# Nanobody design against bacterial holo-[acyl-carrier-protein] synthase

The target is bacterial holo-[acyl-carrier-protein] synthase, the enzyme that activates acyl carrier protein by attaching its phosphopantetheine arm.

Target sequence: MLTENNLFIGTDIVEIERIKHSIHNYGVKFLEKIFTPIEIKYCYDKKNCYLHFAGRFAAKESIKKAIFSSKIINQIDFRSIEIVNDSHGVPVVRVNETLKIKNSQLSISHEKKYAVAFALLTI

Starting nanobody (VHH): QVQLQESGGGLVQPGGSLRLSCAASGDTSSIFLMGWYRQSPGKQRELVATILVPPGGDHVYSVKGRFTISRENAKNAWYLQMNSLKPEDTGVYYCHAAFLDGGESWGQGTQVTVSS

Backbone model:
């Protein structure tokens, strides 16, 4: 049973073409500002890499929104949030342990034009 | 390390075209992003065009306004086609590669001068 004041949600929807344009307009600066090396390699190795970059971006935005809703901090760098996949392919959130996040759940979905992510944090 | 060498710079009249080449030598297998930057006198280096290199893909291209960046599939070579050149396009053009491990490599630069 969770207390009502411990749950925080975030969601974000990202147009895949926006990510493509950002990469083309800003190059490596965009990628390295937003994604960790592990995330870049994961997304790059996929057939539709722009879709996966968009999914990771939406995931990071969702996590940021949930963290800001908790009011534990009001600013966090994108690279401080890392999305990796577990042995079952489920996206898992890694953040700085000083944030004292007890549990996180993350879901990422995509369609032809958009990626969407939903995050639930227990703090 | 990867070595990048630009060529094809020179003097061109406004409205003209120029094709820059970038030859890559060494182990290029981890390059995931290629680009061209330029630096005008007294200004900072700025991105002109860039393209994500798909794994296993041989040839790609991307159009950005008057410029097209492309890769020739057999040669580890990259190109910048510049059309309708203007005096503000004058500068030193650098080839750039980014690697999956977070490293970058730069060419020595080639001068492009568009006379007014």
């Amino acid at each position: 049973m969770l207390t009502e004041n411990n749950l925080f949600i975030g969601t974000d929807i990202v147009e895949i073409e926006r990510i493509k344009h950002s990469i083309h307009n800003y190059g490596v600066k965009f990628l390295e500002k937003i994604f960790t090396p592990i995330e870049i390699k994961y997304c790059y190795d996929k057939k539709n890499c722009y879709l996966h970059f968009a999914g990771r971006f939406a995931a990071k935005e969702s996590i940021k929104k949930a963290i800001f809703s908790s009011k534990i901090i009001n600013q966090i760098d994108f690279r401080s949030i890392e999305i990796v996949n577990d042995s079952h392919g489920v996206p898992v959130v890694r953040v700085n342990e000083t944030l004292k996040i007890k549990n996180s759940q993350l879901s990422i979905s995509h369609e032809k034009k958009y990626a969407v992510a939903f995050a639930l944090l227990t703090i | 390390q990867v070595q990048l060498q630009e060529s094809g710079g020179g003097l061109v009249q406004p409205g003209g075209s120029l094709r820059l080449s970038c030859a890559a030598s060494g182990d290029t297998s981890s390059i995931f992003l290629m680009g061209w930057y330029r630096q005008s006198p007294g200004k900072q280096r700025e991105l002109v065009a860039t393209i994500l290199v798909p794994p296993g893909g041989d040839h790609v291209y991307s159009v950005k306004g008057r410029f097209t960046i492309s890769r020739e599939n057999a040669k580890n070579a990259w190109y910048l086609q510049m059309n309708s050149l203007k005096p503000e396009d004058t500068g030193v053009y650098y080839c750039h590669a980014a690697f999956l491990d977070g490293g970058e490599s730069w060419g020595q630069g080639t001068q492009v001068t568009v006379s007014s």

The site is a mostly helical stretch of the target from I23 to F53, with G27, K46 and K47 in loops. It mixes nonpolar and aromatic side chains, such as V28, L31, I40, Y44 and Y50, with polar and charged ones, such as H24, E32 and K41.

Structures and outcomes alike are computed rather than measured, with each change in binding reflecting how a prediction model scores the interface. Each mutant is made from, and compared with, the best design so far, called the parent. Replacements are always in the nanobody, and numbering is sequential along each chain rather than by an antibody scheme.

## F32->N/V53->T

F32 in CDR1 rests against target L31, I40 and Y44, while V53 in CDR2 hydrogen bonds through its backbone to target Y44. The pair of replacements is predicted to destabilize the complex severely, and no reliable binding pose emerges. Trading a phenyl ring for a small amide plausibly leaves the nonpolar patch uncovered, though T53 may also contribute.

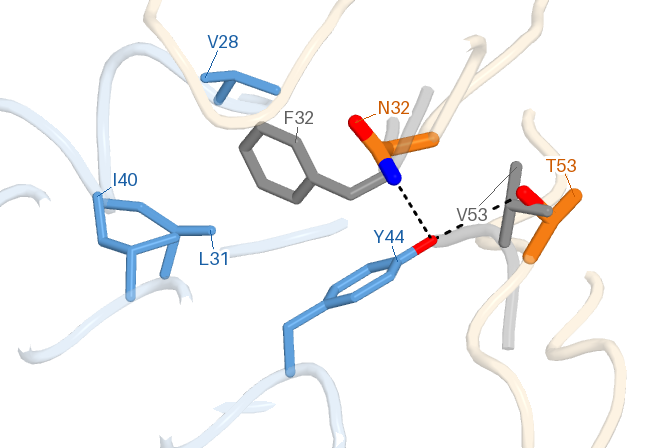
F32->N/V53->T near target V28, L31, I40 and Y44, with old side chains in gray, new ones in orange and target residues in blue. Each close-up shows one of several predicted models, with close polar atoms joined by dashes; the text counts only contacts that most of the models share.

## L33->N/P55->N

L33 in CDR1 lies on target G27 and V28, and P55 in CDR2 on target Y44. By the score, this mutant is far inferior, and the model cannot place it with confidence. Both changes put polar amides where hydrocarbon met the target, and losing proline may also loosen CDR2.

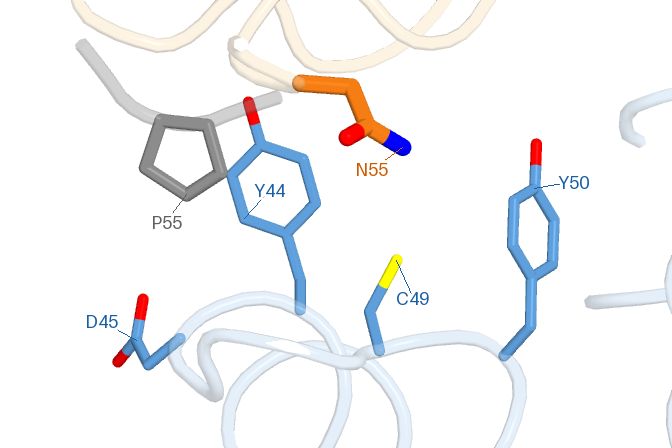
P55->N laid onto the parent's pose, with target Y44, D45, C49 and Y50.

## I31->L/T50->I

I31 in CDR1 only grazes target Y44, and T50 in CDR2 sits against target H24. The combination is computed to be highly unfavorable, leaving no dependable pose. Isoleucine removes a hydroxyl and adds bulk beside the histidine, but the change at 31 could also be responsible.

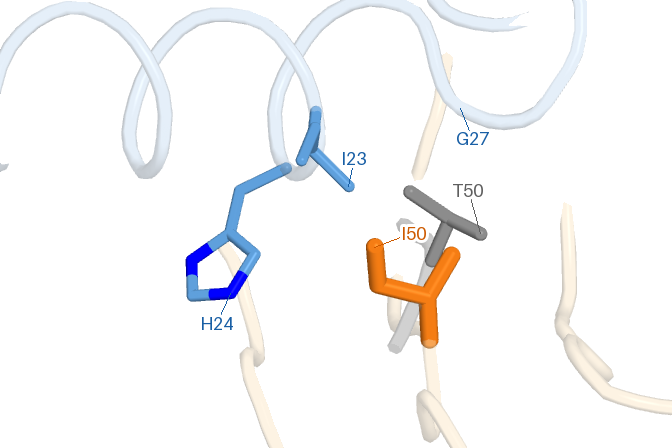
T50->I beside target I23, H24 and G27.

## I31->L/T50->N

The same residues, near target Y44 and H24 respectively, are replaced, now with a polar side chain at 50. This mutant is also far inferior by the score and lacks a credible pose. Either position 50 has little room for a longer side chain or the shared I31->L is costly, and these mutants cannot tell the two apart.

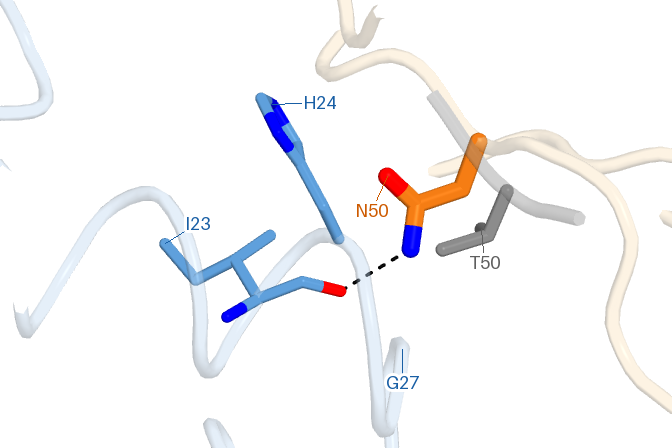
T50->N beside target I23, H24 and G27.

## E104->H

E104 in CDR3 lies close to target E32, which carries the same negative charge. The replacement is predicted to stabilize the complex, and this mutant becomes the parent.

H104 hydrogen bonds to target E32 and rests against both it and V28. Nanobody L33 gains contact with target L31, while nanobody A98 leaves target V28. The likely benefit is that a repulsion gives way to a hydrogen bond, from a ring that also covers neighboring surface.

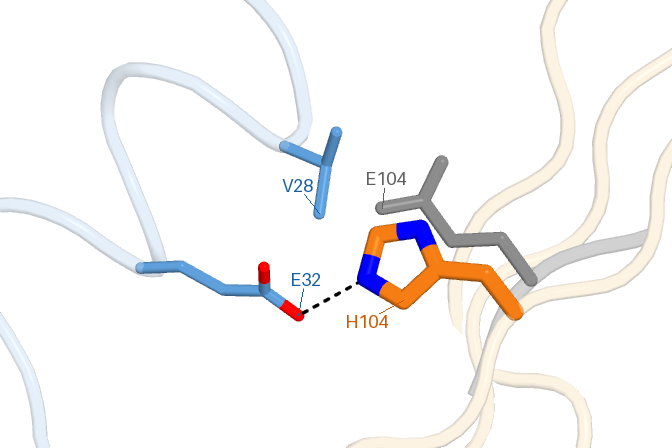
E104->H with target V28 and E32.

## L52->T

L52 in CDR2 nestles against target I23 and Y50. Threonine here is computed to be strongly unfavorable. T52 touches target Y50 and hydrogen bonds to it, but does not reach I23, and nanobody A98 returns to target V28. The new bond apparently cannot pay for putting a hydroxyl in largely nonpolar surroundings.

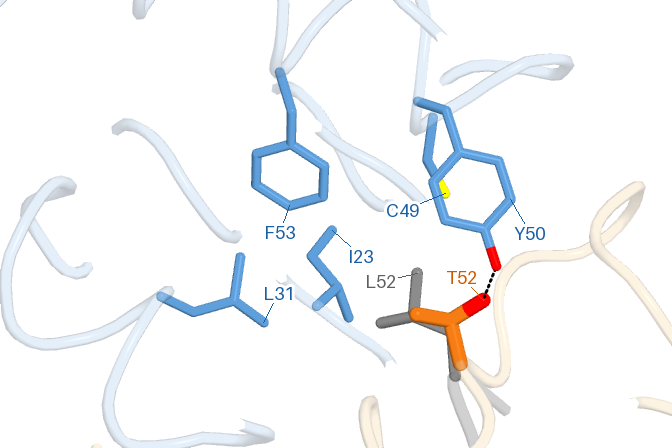
L52->T among target I23, L31, C49, Y50 and F53.

## F32->L/L33->V

In the parent, F32 contacts target I40 and Y44, and L33 spans target G27, V28 and L31. The mutant is inferior by the score.

L32 touches target L31, I40 and Y44, but V33 retains only V28. Nanobody H96 and H104 both lose target V28, although A98 regains it. Shrinking adjacent side chains probably thins the nonpolar packing, with neither one's share isolated.

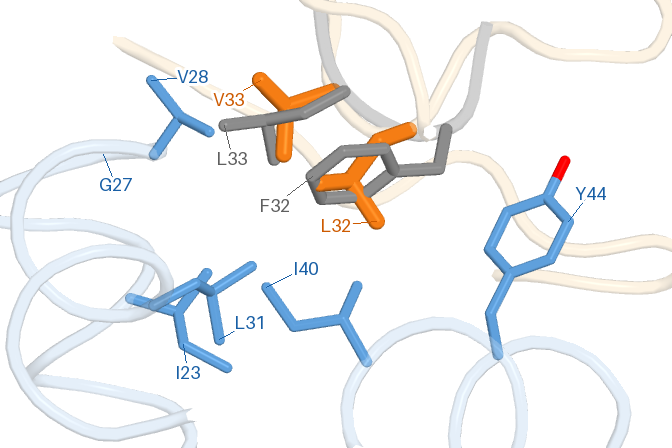
F32->L/L33->V facing target I23, G27, V28, L31, I40 and Y44.

## L52->V

L52, on target I23 and Y50, is replaced by a shorter hydrocarbon. The predicted stability is essentially unchanged, so the parent stays.

V52 lies against target Y44 and Y50. Nanobody L33 loses target G27 and L31, and nanobody A98 picks up target V28. Valine is close to threonine in shape and also misses I23, which suggests that polarity, more than lost reach, explains the threonine result.

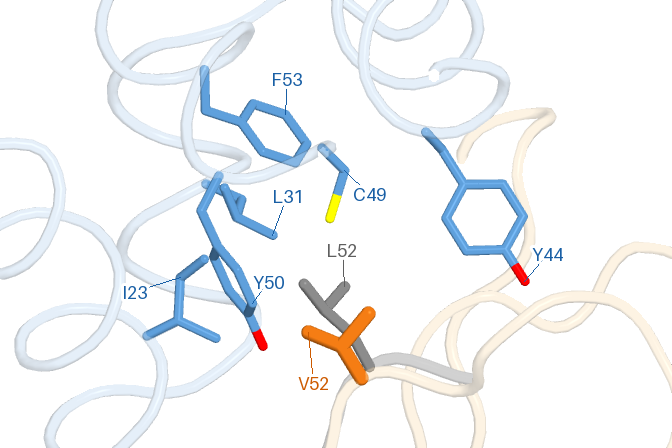
L52->V among target I23, L31, Y44, C49, Y50 and F53.

## I31->V/H104->I

I31 is at the fringe of target Y44, while H104 contacts target V28 and hydrogen bonds to E32. Together the replacements are predicted to destabilize the complex greatly.

I104 makes no persistent contact, and V31 forms a backbone hydrogen bond to target Y44. Nanobody L47 and K64 now reach target N25, and nanobody L52 reaches target F53. These gains seem not to offset losing the histidine's hydrogen bond and packing, though V31 may share the cost.

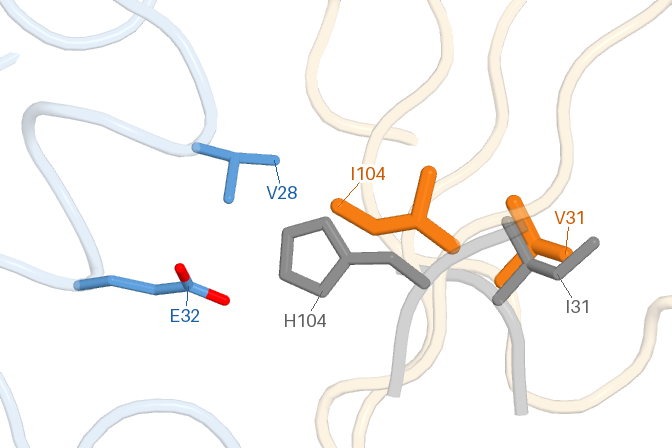
H104->I/I31->V, with target V28 and E32.

## F32->Y/P54->K

F32 lies on target I40 and Y44, and P54 in CDR2 just brushes target Y44. This mutant is superior by the score, and both replacements are carried forward in the new parent.

Y32 covers target L31, I40 and Y44. K54 lies along target Y44 and hydrogen bonds to the backbone of Y44 and K46, while nanobody P55 loses its contact with Y44. Lysine's amine suits exposed carbonyls at a helix end, and tyrosine preserves the aromatic ring, so either could account for the gain.

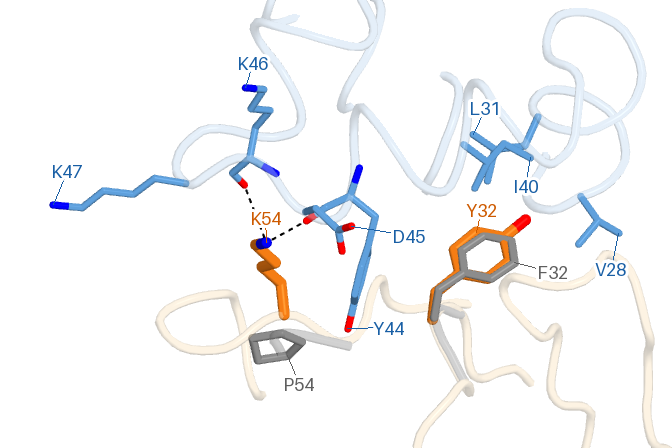
F32->Y/P54->K with target V28, L31, I40, Y44, D45, K46 and K47.

## Y32->V/L52->G

Y32 covers target L31, I40 and Y44, and in this parent L52 touches target Y44 and C49. The mutant is computed to be very unfavorable, with no trustworthy pose. Removing both a ring and an entire leucine side chain probably hollows out the middle of the interface.

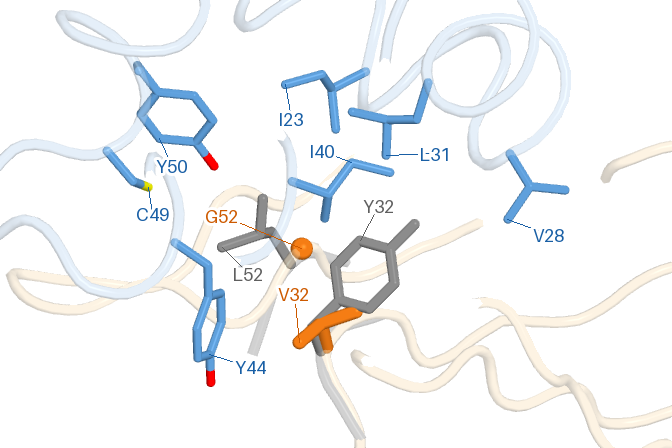
Y32->V/L52->G laid onto the parent's pose, with target I23, V28, L31, I40, Y44, C49 and Y50.

## L52->V/D101->E

L52 contacts target Y44 and C49, whereas D101 in CDR3 has no lasting partner on the target. The score puts this mutant about level with the parent, which is retained. V52 settles on target Y44 and Y50, and E101 stays out of contact. Valine again appears to be an adequate nonpolar substitute at 52.

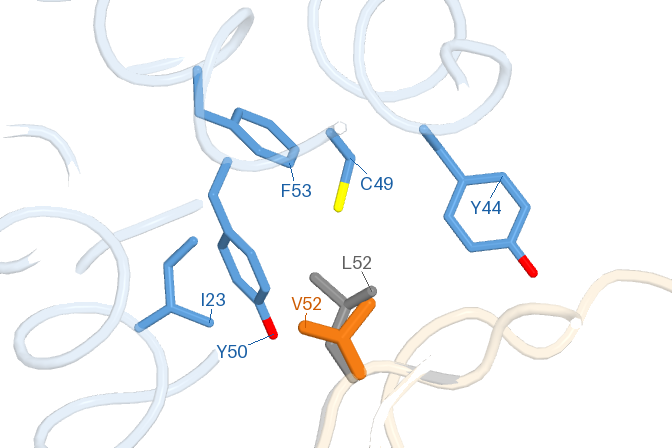
L52->V among target I23, Y44, C49, Y50 and F53.

## L33->Y/P55->L

L33 spans target G27, V28 and L31, while P55 no longer touches the target consistently. A large destabilization is predicted.

Y33 keeps target G27 and V28 but misses L31, and L55 finds no partner. Nanobody D58 loses a salt bridge to target K20 and nanobody K75 a hydrogen bond to target Y44, while nanobody Y61 gains one to target N25. A bulky ring at 33 may shift the nanobody, or losing proline may reshape CDR2.

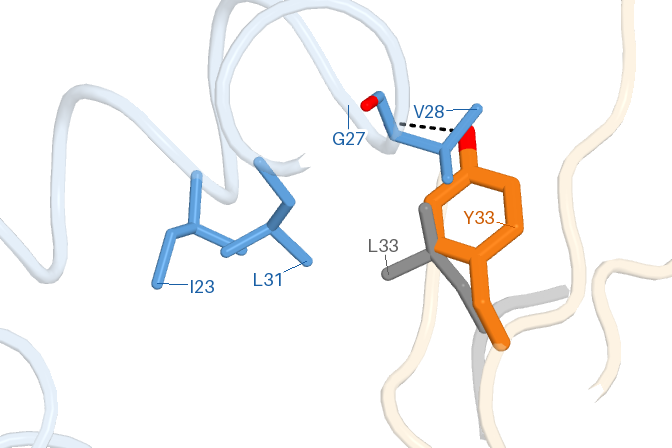
L33->Y against target I23, G27, V28 and L31.

## L52->H/L100->I

L52 touches target Y44 and C49, and L100 in CDR3 leans on target K41 and Y44. The mutant ranks as far inferior by the score, and its pose is unresolved. A polar ring at 52 would fit poorly in a spot that seems to prefer hydrocarbon, although the different branching of I100 may matter too.

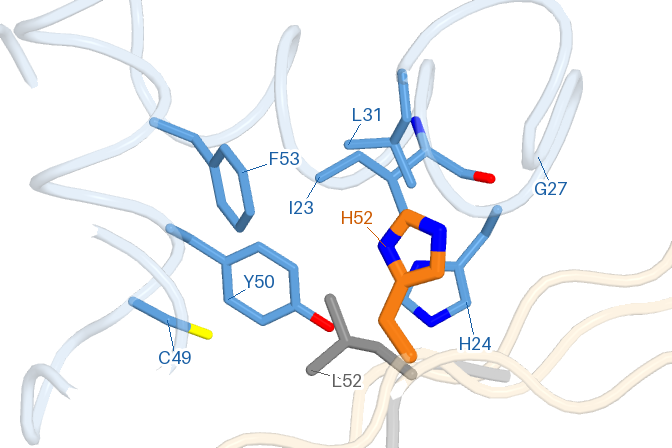
L52->H laid onto the parent's pose, with target I23, H24, G27, L31, C49, Y50 and F53.

## Y32->L/T50->S

Y32 rests on target L31, I40 and Y44, and T50 on target H24. These replacements are computed to be unfavorable.

L32 keeps the same partners. S50 hydrogen bonds to the backbone of target I23 and H24, and also pairs with H24 backbone to backbone. Nanobody L47 and Y61 reach target N25 and nanobody A98 reaches target V28, but nanobody L100 loses target K41. The contacts alone do not explain the decline. Both mutants with leucine at 32 fall behind, hinting that a ring covers this patch better.

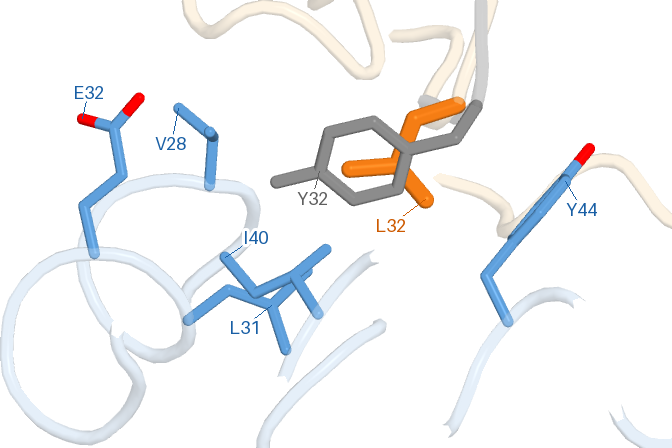
Y32->L with target V28, L31, E32, I40 and Y44.

## Y32->I/T50->D

The residues replaced are again Y32, on target L31, I40 and Y44, and T50, on target H24. The complex is predicted to be sharply destabilized, and no convincing pose is found. Isoleucine may be a poor match for the space the ring fills, and aspartate may bury a charge near backbone carbonyls.

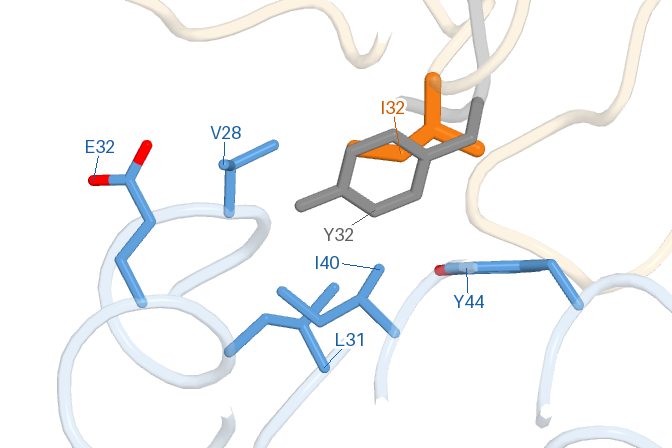
Y32->I with target V28, L31, E32, I40 and Y44.

## L33->I/D58->K

L33 contacts target G27, V28 and L31, and D58 in CDR2 forms a salt bridge with target K20. The computed effect is roughly neutral, and neither replacement is kept.

I33 holds target G27 and V28, K58 has no stable contact, and nanobody K75 loses its hydrogen bond to target Y44. The salt bridge thus appears dispensable, and isoleucine seems a fair match for leucine at 33.

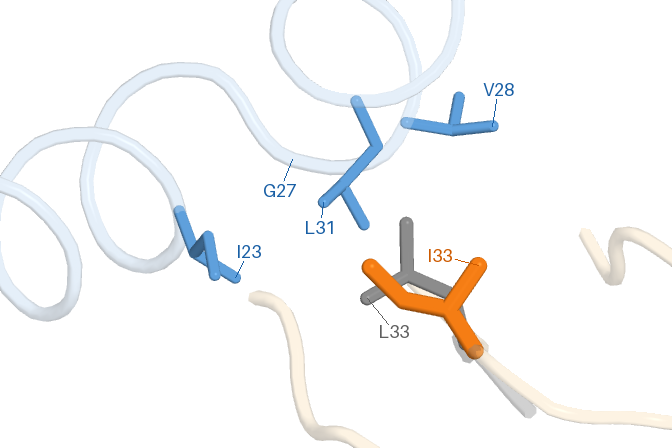
L33->I against target I23, G27, V28 and L31.

## V53->A/L100->F

V53 hydrogen bonds through its backbone to target Y44, and L100 lies on target K41 and Y44. The pair is computed to be favorable, and this mutant takes over as parent.

A53 preserves the backbone bond, which needs no particular side chain, and F100 extends to target I40 while keeping K41 and Y44. Nanobody Y32 gains a hydrogen bond to target E32, nanobody K54 adds one from its backbone to target Y44, and the salt bridge from nanobody D58 to target K20 disappears. The larger ring plausibly covers more of the helix, while alanine may let CDR2 settle closer. Neither is tested alone.

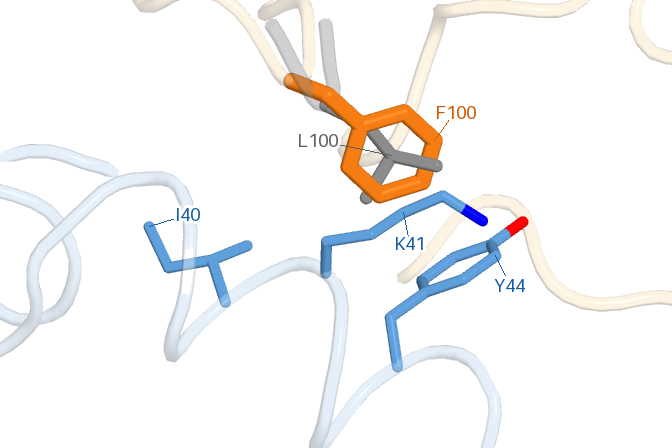
L100->F against target I40, K41 and Y44.

## S30->N

S30 in CDR1 makes no regular contact with the target. By the score, the mutant is comparable to the parent, which remains in place. N30 likewise finds no partner, as expected for a position outside the interface, although nanobody Y32 loses contact with target L31.

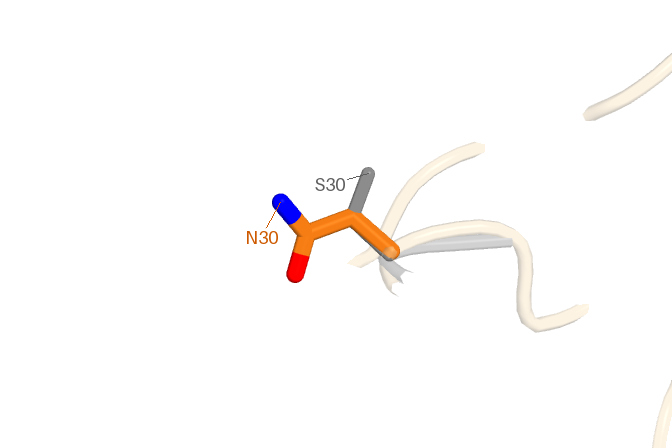
S30->N, with no target residue close enough to be drawn.

## The F32->Y/V53->A/P54->K/L100->F/E104->H design

The best design overall carries these five replacements. It is far superior to the starting nanobody by the score, and its interface is predicted with confidence.

Final sequence: QVQLQESGGGLVQPGGSLRLSCAASGDTSSIYLMGWYRQSPGKQRELVATILAKPGGDHVYSVKGRFTISRENAKNAWYLQMNSLKPEDTGVYYCHAAFFDGGHSWGQGTQVTVSS

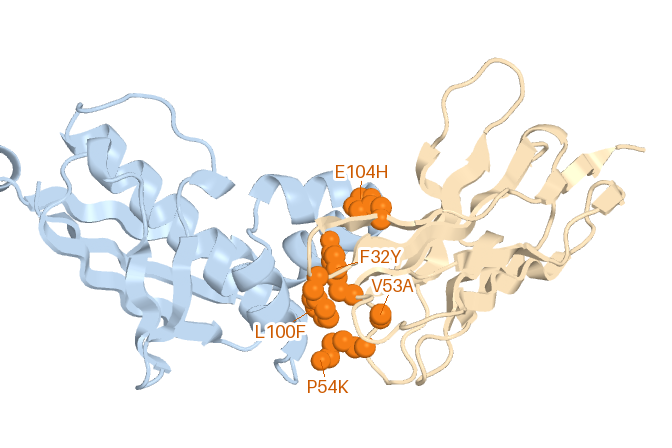
The whole final complex, with the target in pale blue, the nanobody in pale orange and side chains that differ from the start as orange spheres.

## What the target wants from a binder

The predictions favor an interface centered on target Y44 and the neighboring L31, I40 and K41. Aromatic side chains at nanobody positions 32 and 100 cover this surface. Target Y44 also hydrogen bonds to the backbone of nanobody A53 and K54 and to framework K75, while the K54 side chain engages the target backbone at Y44 and K46. The support for Y32, A53, K54 and F100 comes from paired replacements, so their individual worth is uncertain.

Near target E32, the predictions favor histidine at nanobody position 104, a hydrogen-bonding ring and the one gain traced to a single replacement. They favor leucine or valine at 52, against target Y50, and leucine or isoleucine at 33, over target G27. Threonine remains the best-supported choice at 50, beside target H24. Nanobody positions 30, 58 and 101 appear tolerant of the changes tried.

The clearest things to avoid are an acidic residue facing target E32 and a polar side chain at nanobody position 52. On the weaker evidence of double mutants, the predictions also disfavor giving up the ring at 32, placing a polar or bulky residue at 33, enlarging or charging 50, and making 104 purely aliphatic. Extra hydrogen bonds alone are not enough, since several mutants gain them and are still predicted to bind less well.